# Side-chain changes in a minibinder against a Clostridium YARHG domain

The surface this binder covers is mostly helical and polar, with acidic and basic side chains, a few hydrophobic ones and a stretch of accessible backbone. It belongs to a YARHG domain-containing protein from an unclassified Clostridium, and the sequence used may be just one domain of that protein.

Target sequence: MIFGLLYHQKSSDTYLSKEQIQSLNNYQLGIARNEIYARHGYIFKVEQFRKYFESQSWYVPKYSNQSSISLNSIEEYNIKLIKDEEDRRGIQW

Starting binder, 73 residues: PPLHVTAEEIREIVREAGGDKKKAVRGLQRAVREAARRGGISKEIAERRARRLKEAESMSDEELKEFAFHVIL

Backbone model:
Amino acid sequence: MIFGLLYHQKSSDTYLSKEQIQSLNNYQLGIARNEIYARHGYIFKVEQFRKYFESQSWYVPKYSNQSSISLNSIEEYNIKLIKDEEDRRGIQW
Amino acid sequence: PPLHVTAEEIREIVREAGGDKKKAVRGLQRAVREAARRGGISKEIAERRARRLKEAESMSDEELKEFAFHVIL
């Protein structure tokens, strides 16, 4: 299954598990966290994420600033969970 | 209270600093270290984030806030 809208919807209304996050490769991990921002219309500065989300039919660009995104508590938890794993792997975007 | 540094906490720290970049960075570093003290992140991650946050002292106010979000969330 291609990582996509099913995970996207899940990450906004369901807490992800560490096991789910640890099964992702580095690229998939970055996509998973950034899908949450993309659903809110974040316009990415990192080219590979910008190109990926611009190719998604559901994507509607709205905000140039990450600080402009209002996250619900489930989204914030999932972002934190993924970000901690990125840091643990030494990934810097 | 949440175990991690929240988006609202980042906004509040930056707002309270009032354009004083060193004060903003110190507040963000304190928040990250407090999250580690509460068990929300490892001490190693907290110190790595605190070191990165120091870079923001040379940024504009808008860039500092966005960098803080980038480092923490």

On the target, the site runs from N65 to D87 and also takes in R33 and Y37. Every structure and outcome here is a computational prediction, with no experiment behind it. Each candidate is made from the incumbent, the best design so far, and ranked against it.

## F69D

What happens when aspartate replaces F69, a residue in the binder's fourth helix that rests against target Q66 and S67 and hydrogen-bonds to Q66 through its backbone?

The candidate ranks far lower, and its position on the target becomes uncertain. Aspartate keeps the backbone atoms, so the likely cause is the exchange of a broad ring for a short, charged group that is costly to bury.

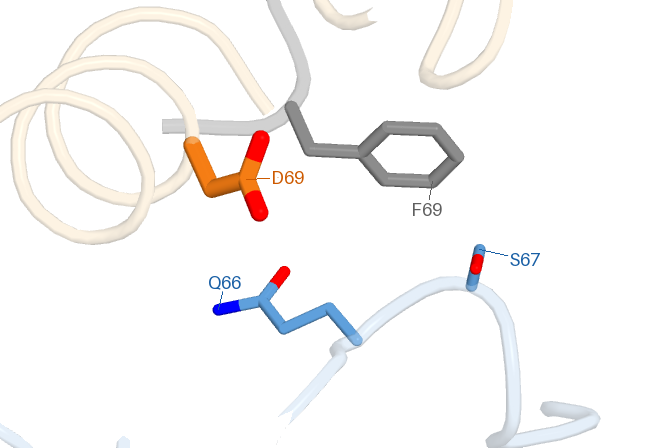
F69D beside target Q66 and S67, with the old side chain gray, the new one orange and target residues blue. Only one of the repeated predictions is pictured each time, with dashes for its possible hydrogen bonds; only those that persist from model to model count as bonds in the text.

## G40Y

Binder G40 lies in a loop, where its backbone hydrogen-bonds to target K80. How does a tyrosine fare there?

It ranks lower. Y40 only grazes target D84 and the hydrogen bond is gone, although binder L73 gains contact with K80. The loop may need glycine's flexibility to present its backbone to the lysine.

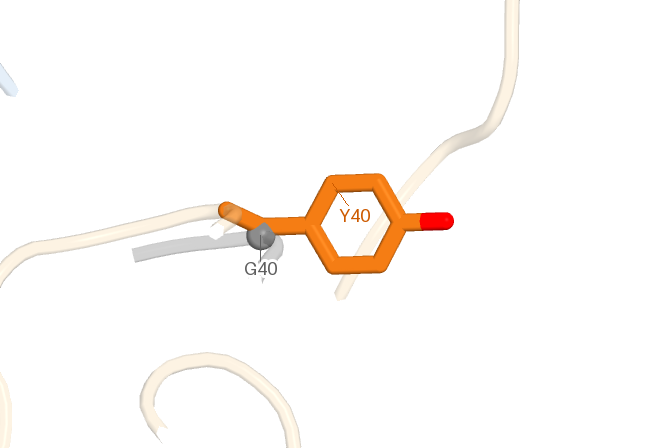
G40Y, with no target residue near enough to be drawn.

## F69R and L73F

Binder L73, the last residue, lies against target I79 and makes backbone hydrogen bonds to target R33 and Y37. What if it becomes phenylalanine while F69, next to target Q66 and S67, becomes arginine?

The pair ranks far lower, with no dependable binding arrangement predicted. Added charge at 69 or added bulk at 73 could be responsible, and this candidate cannot separate them.

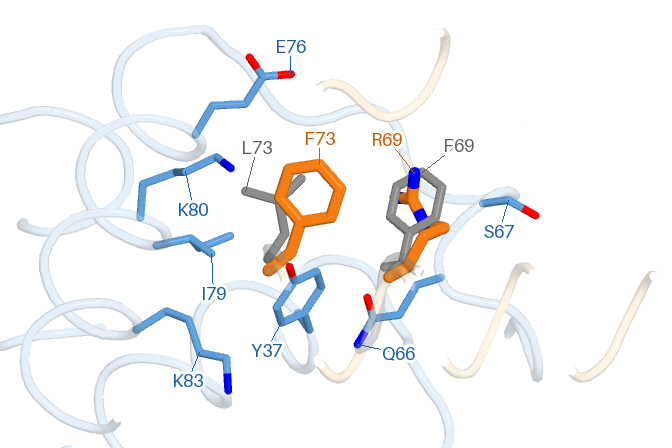
F69R and L73F among target Y37, Q66, S67, E76, I79, K80 and K83.

## A7G and L73I

In the binder's first helix, A7 makes a backbone hydrogen bond to target E76. What comes of making it glycine and also turning L73, the neighbor of target I79, into isoleucine?

This candidate also ranks far lower, and its contacts cannot be trusted. Glycine tends to loosen a helix, and isoleucine branches closer to the backbone than leucine does. Either might disturb a backbone hydrogen bond.

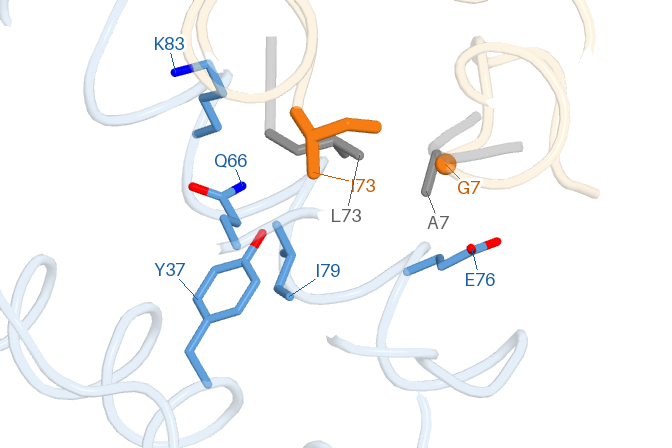
A7G and L73I with target Y37, Q66, E76, I79 and K83.

## E62I

Binder E62, in the fourth helix, hydrogen-bonds to target N65. What is the effect of isoleucine, whose side chain cannot make that bond?

The ranking is essentially unchanged, and the incumbent stays. I62 merely brushes N65. The original bond probably adds little, as is common where water can take a partner's place.

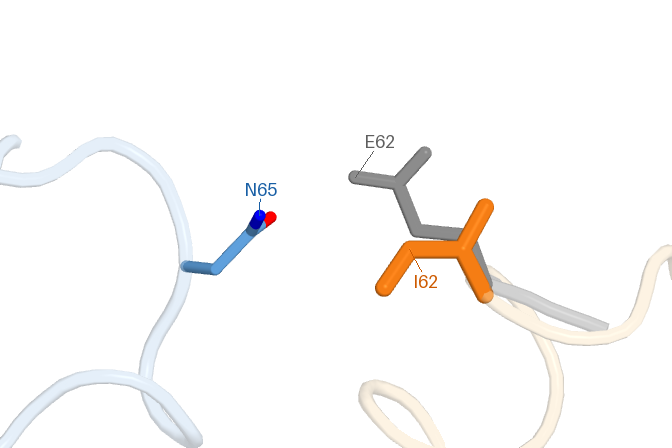
E62I next to target N65.

## R11E and F69I

From the binder's first helix, R11 hydrogen-bonds to the backbone of target S67 and I69. What follows if it becomes glutamate and binder F69, against target Q66 and S67, becomes isoleucine?

The result ranks far lower, without a reliable placement. Glutamate cannot donate hydrogen bonds to backbone carbonyls as arginine can, and isoleucine lacks a flat ring. Both losses could matter.

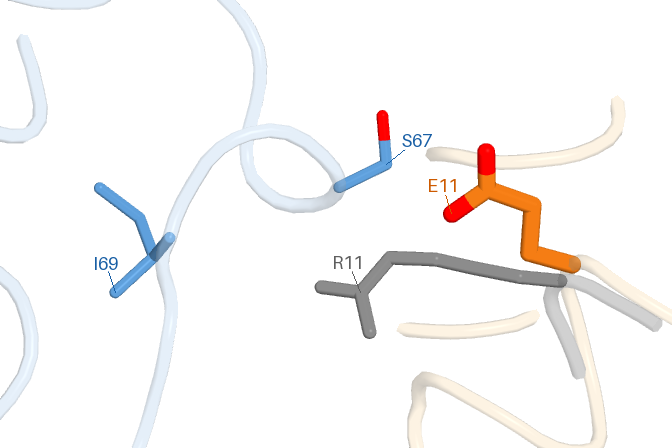
R11E near target S67 and I69, with the candidate laid onto the earlier design's pose.

## L73Y

How does tyrosine alone do in place of binder L73, which touches target I79 and bonds through its backbone to R33 and Y37?

It ranks far lower, and the modelled complex is doubtful. The large ring may not fit beside I79 without pulling the end of the binder away from its hydrogen-bond partners.

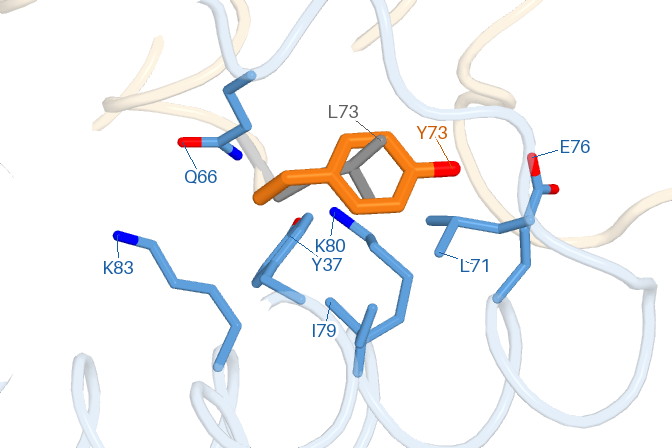
L73Y among target Y37, Q66, L71, E76, I79, K80 and K83.

## H4E and T6R

In the binder's opening loop, H4 leans on target E76 and K80, while T6 just reaches E76. What do glutamate at 4 and arginine at 6 do together?

They rank far lower, leaving no trustworthy picture of the interface. Glutamate removes a ring and could repel E76, but the long arginine might be the problem instead.

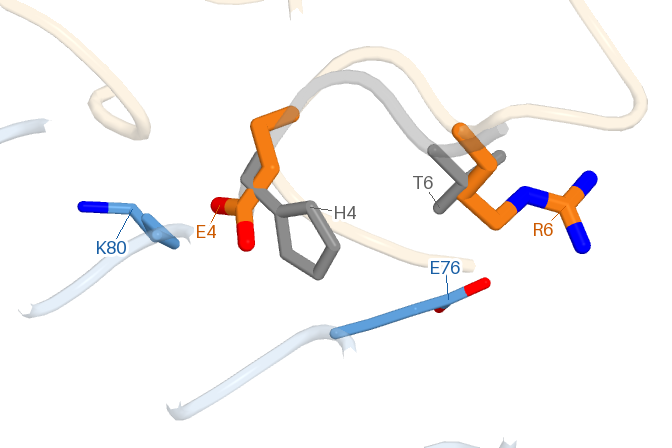
H4E and T6R beside target E76 and K80.

## E66D and I72V

Binder E66 sits against target N65 and S67, hydrogen-bonding to S67 and to the backbone of Q66 and S67. Binder I72, in the same helix, skims target K83. What if each is shortened by one carbon?

The shortened candidate ranks far lower and has no convincing docked position. Aspartate plausibly falls short of glutamate's partners, though an effect of valine cannot be excluded.

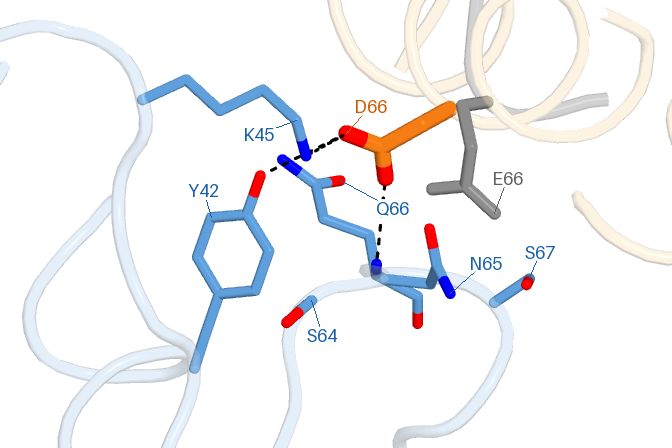
E66D with target Y42, K45, S64, N65, Q66 and S67.

## R11I

What does isoleucine do by itself at binder R11, the arginine that bonds to the backbone of target S67 and I69?

The design ranks far lower, and where it would sit is unclear. With only one residue changed, the evidence points to the arginine. Its reach and hydrogen-bond donors, which both isoleucine and glutamate lack, are probably what this stretch of target needs.

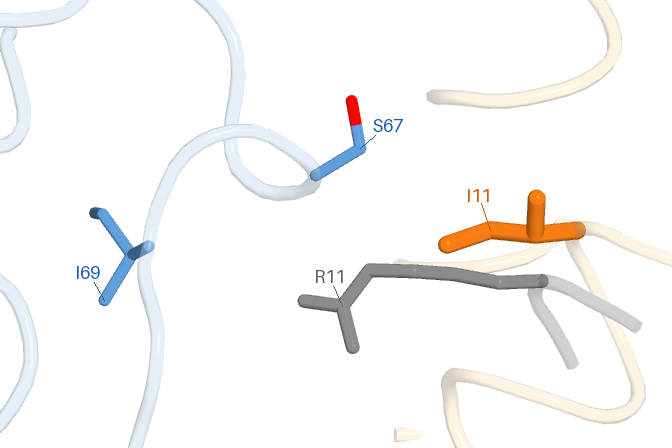
R11I near target S67 and I69.

## L73V

Suppose binder L73, beside target I79 and bonded to R33 and Y37, shrinks to valine. Where does that rank?

Far lower, with no credible arrangement of the two proteins. Valine is hydrophobic too, but may be too short to meet I79 while the backbone keeps its bonds. Since the larger tyrosine also ranks far lower, leucine's particular shape seems to matter.

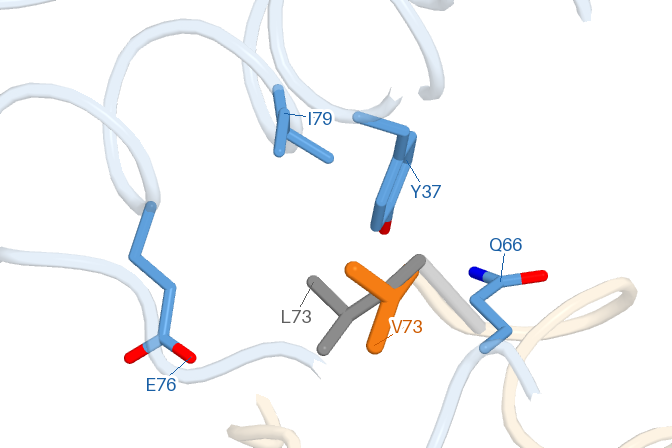
L73V with target Y37, Q66, E76 and I79, the candidate laid onto the earlier design's pose.

## H4Y

What happens when binder H4, lying against target E76 and K80, becomes tyrosine?

This candidate ranks higher and becomes the incumbent. Y4 keeps both neighbors and also meets target Y77, while binder T6 settles against E76. The larger ring probably covers more of the target helix, including the carbon portions of its charged side chains.

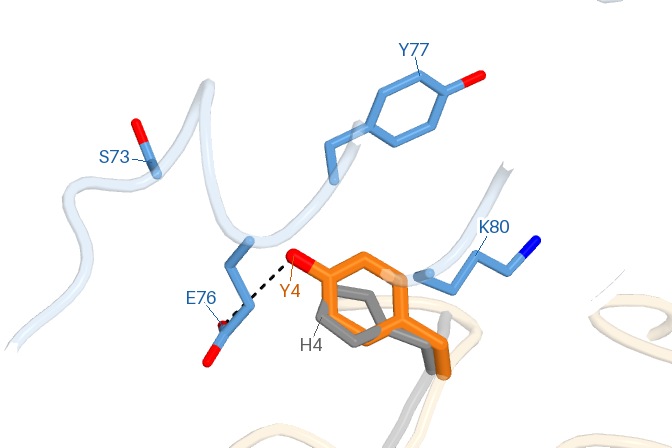
H4Y beside target S73, E76, Y77 and K80.

## F69L

With Y4 carried forward, how does leucine do at binder F69, the residue against target Q66 and S67?

It ranks far lower, and the prediction offers no firm placement. Leucine is uncharged and suits helices, so the charge of the aspartate tried earlier is unlikely to be the whole story. All the replacements at 69 lack an aromatic ring, whose flat face probably suits this patch.

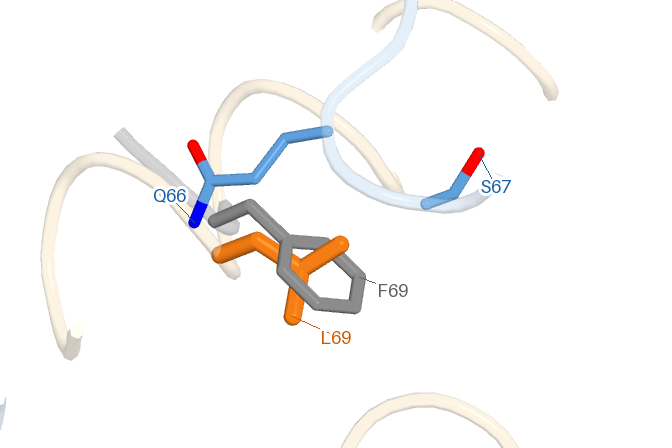
F69L next to target Q66 and S67.

## R48K and E62K

Binder R48, in the third helix, hydrogen-bonds to the backbone of target D87, and binder E62 bonds to target N65. What if both become lysine?

The double change ranks higher, and both lysines join Y4 in the new incumbent. K48 keeps the bond to D87, while K62 has no lasting contact with the target. The contacts do not explain the gain, and neither change can be credited alone. As with E62I, the bond to N65 looks dispensable.

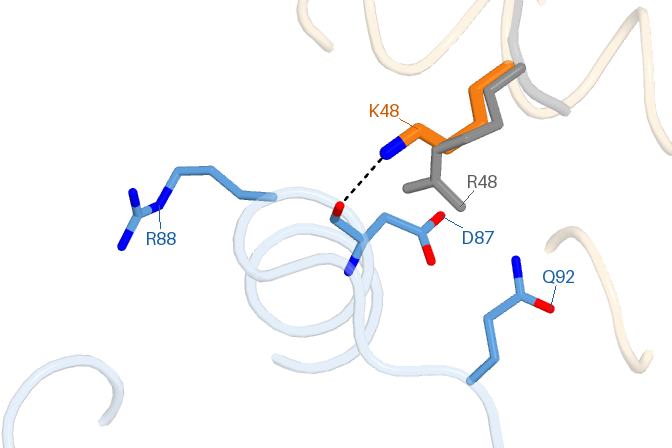
R48K near target D87, R88 and Q92.

## R49G and E66F

In the binder's third helix, R49 forms salt bridges with target D84 and D87, while binder E66 hydrogen-bonds to target Q66 and S67. How do glycine at 49 and phenylalanine at 66 compare?

They rank far lower, and no interface can be read with confidence. Neither residue can make the side-chain bonds of the one it replaces, and glycine may also weaken the helix. The share of each is unknown.

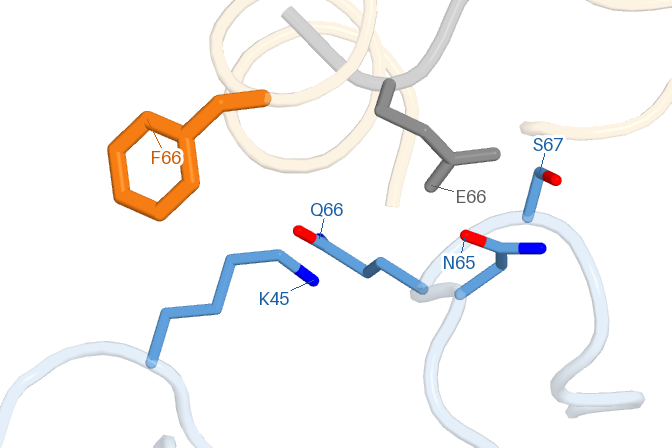
E66F with target K45, N65, Q66 and S67, the candidate laid onto the earlier design's pose.

## F69L and L73F

What comes of leucine at binder F69, by target Q66 and S67, together with phenylalanine at binder L73, by target I79?

The swap ranks far lower, and its docking is uncertain. F69L already ranks far lower alone, so little can be said about L73F except that a ring at 73 does not make up for losing the one at 69.

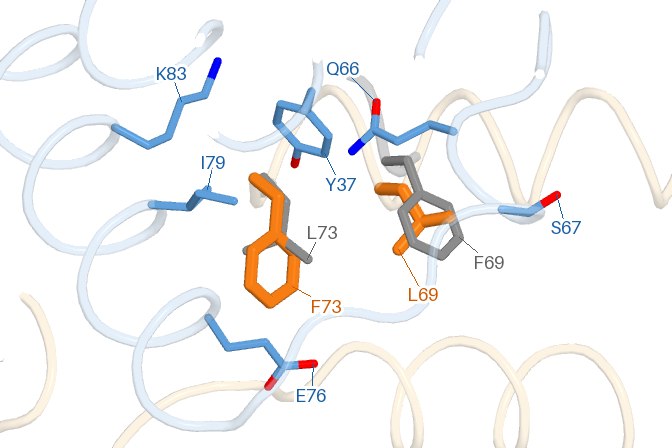
F69L and L73F among target Y37, Q66, S67, E76, I79 and K83.

## What does this target want from a binder?

The best design carries H4Y, R48K and E62K. It ranks far higher than the start, and its interface is predicted with confidence.

Final sequence: PPLYVTAEEIREIVREAGGDKKKAVRGLQRAVREAARRGGISKEIAEKRARRLKEAESMSDKELKEFAFHVIL

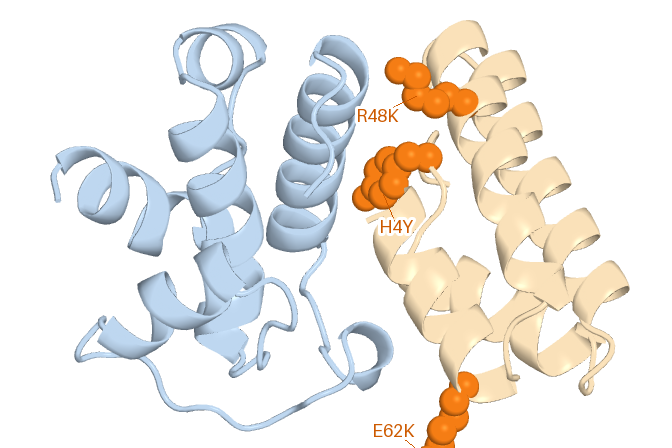
The whole final complex, with the target pale blue, the binder pale orange and the side chains that differ from the start as orange spheres.

The predictions favor keeping three binder residues in particular: arginine at 11 to reach the backbone of target S67 and I69, phenylalanine at 69 against target Q66 and S67, and leucine at 73 beside target I79, with its backbone bonded to R33 and Y37. They also favor tyrosine at binder position 4, across target E76, Y77 and K80, and glycine over tyrosine in the loop at 40.

Binder E66, bonded to target Q66 and S67, and binder R49, paired with target D84 and D87, look worth keeping, as does A7 by target E76, although each is changed only alongside another residue. Binder position 48 reaches the backbone of D87 with either arginine or lysine, and position 62 appears tolerant.

The predictions weigh against removing the ring at 69, the hydrogen-bond donors at 11 or the leucine shape at 73. At 69 and 73, even another hydrophobic residue can be a poor substitute, so fit appears to count for more than general chemical likeness.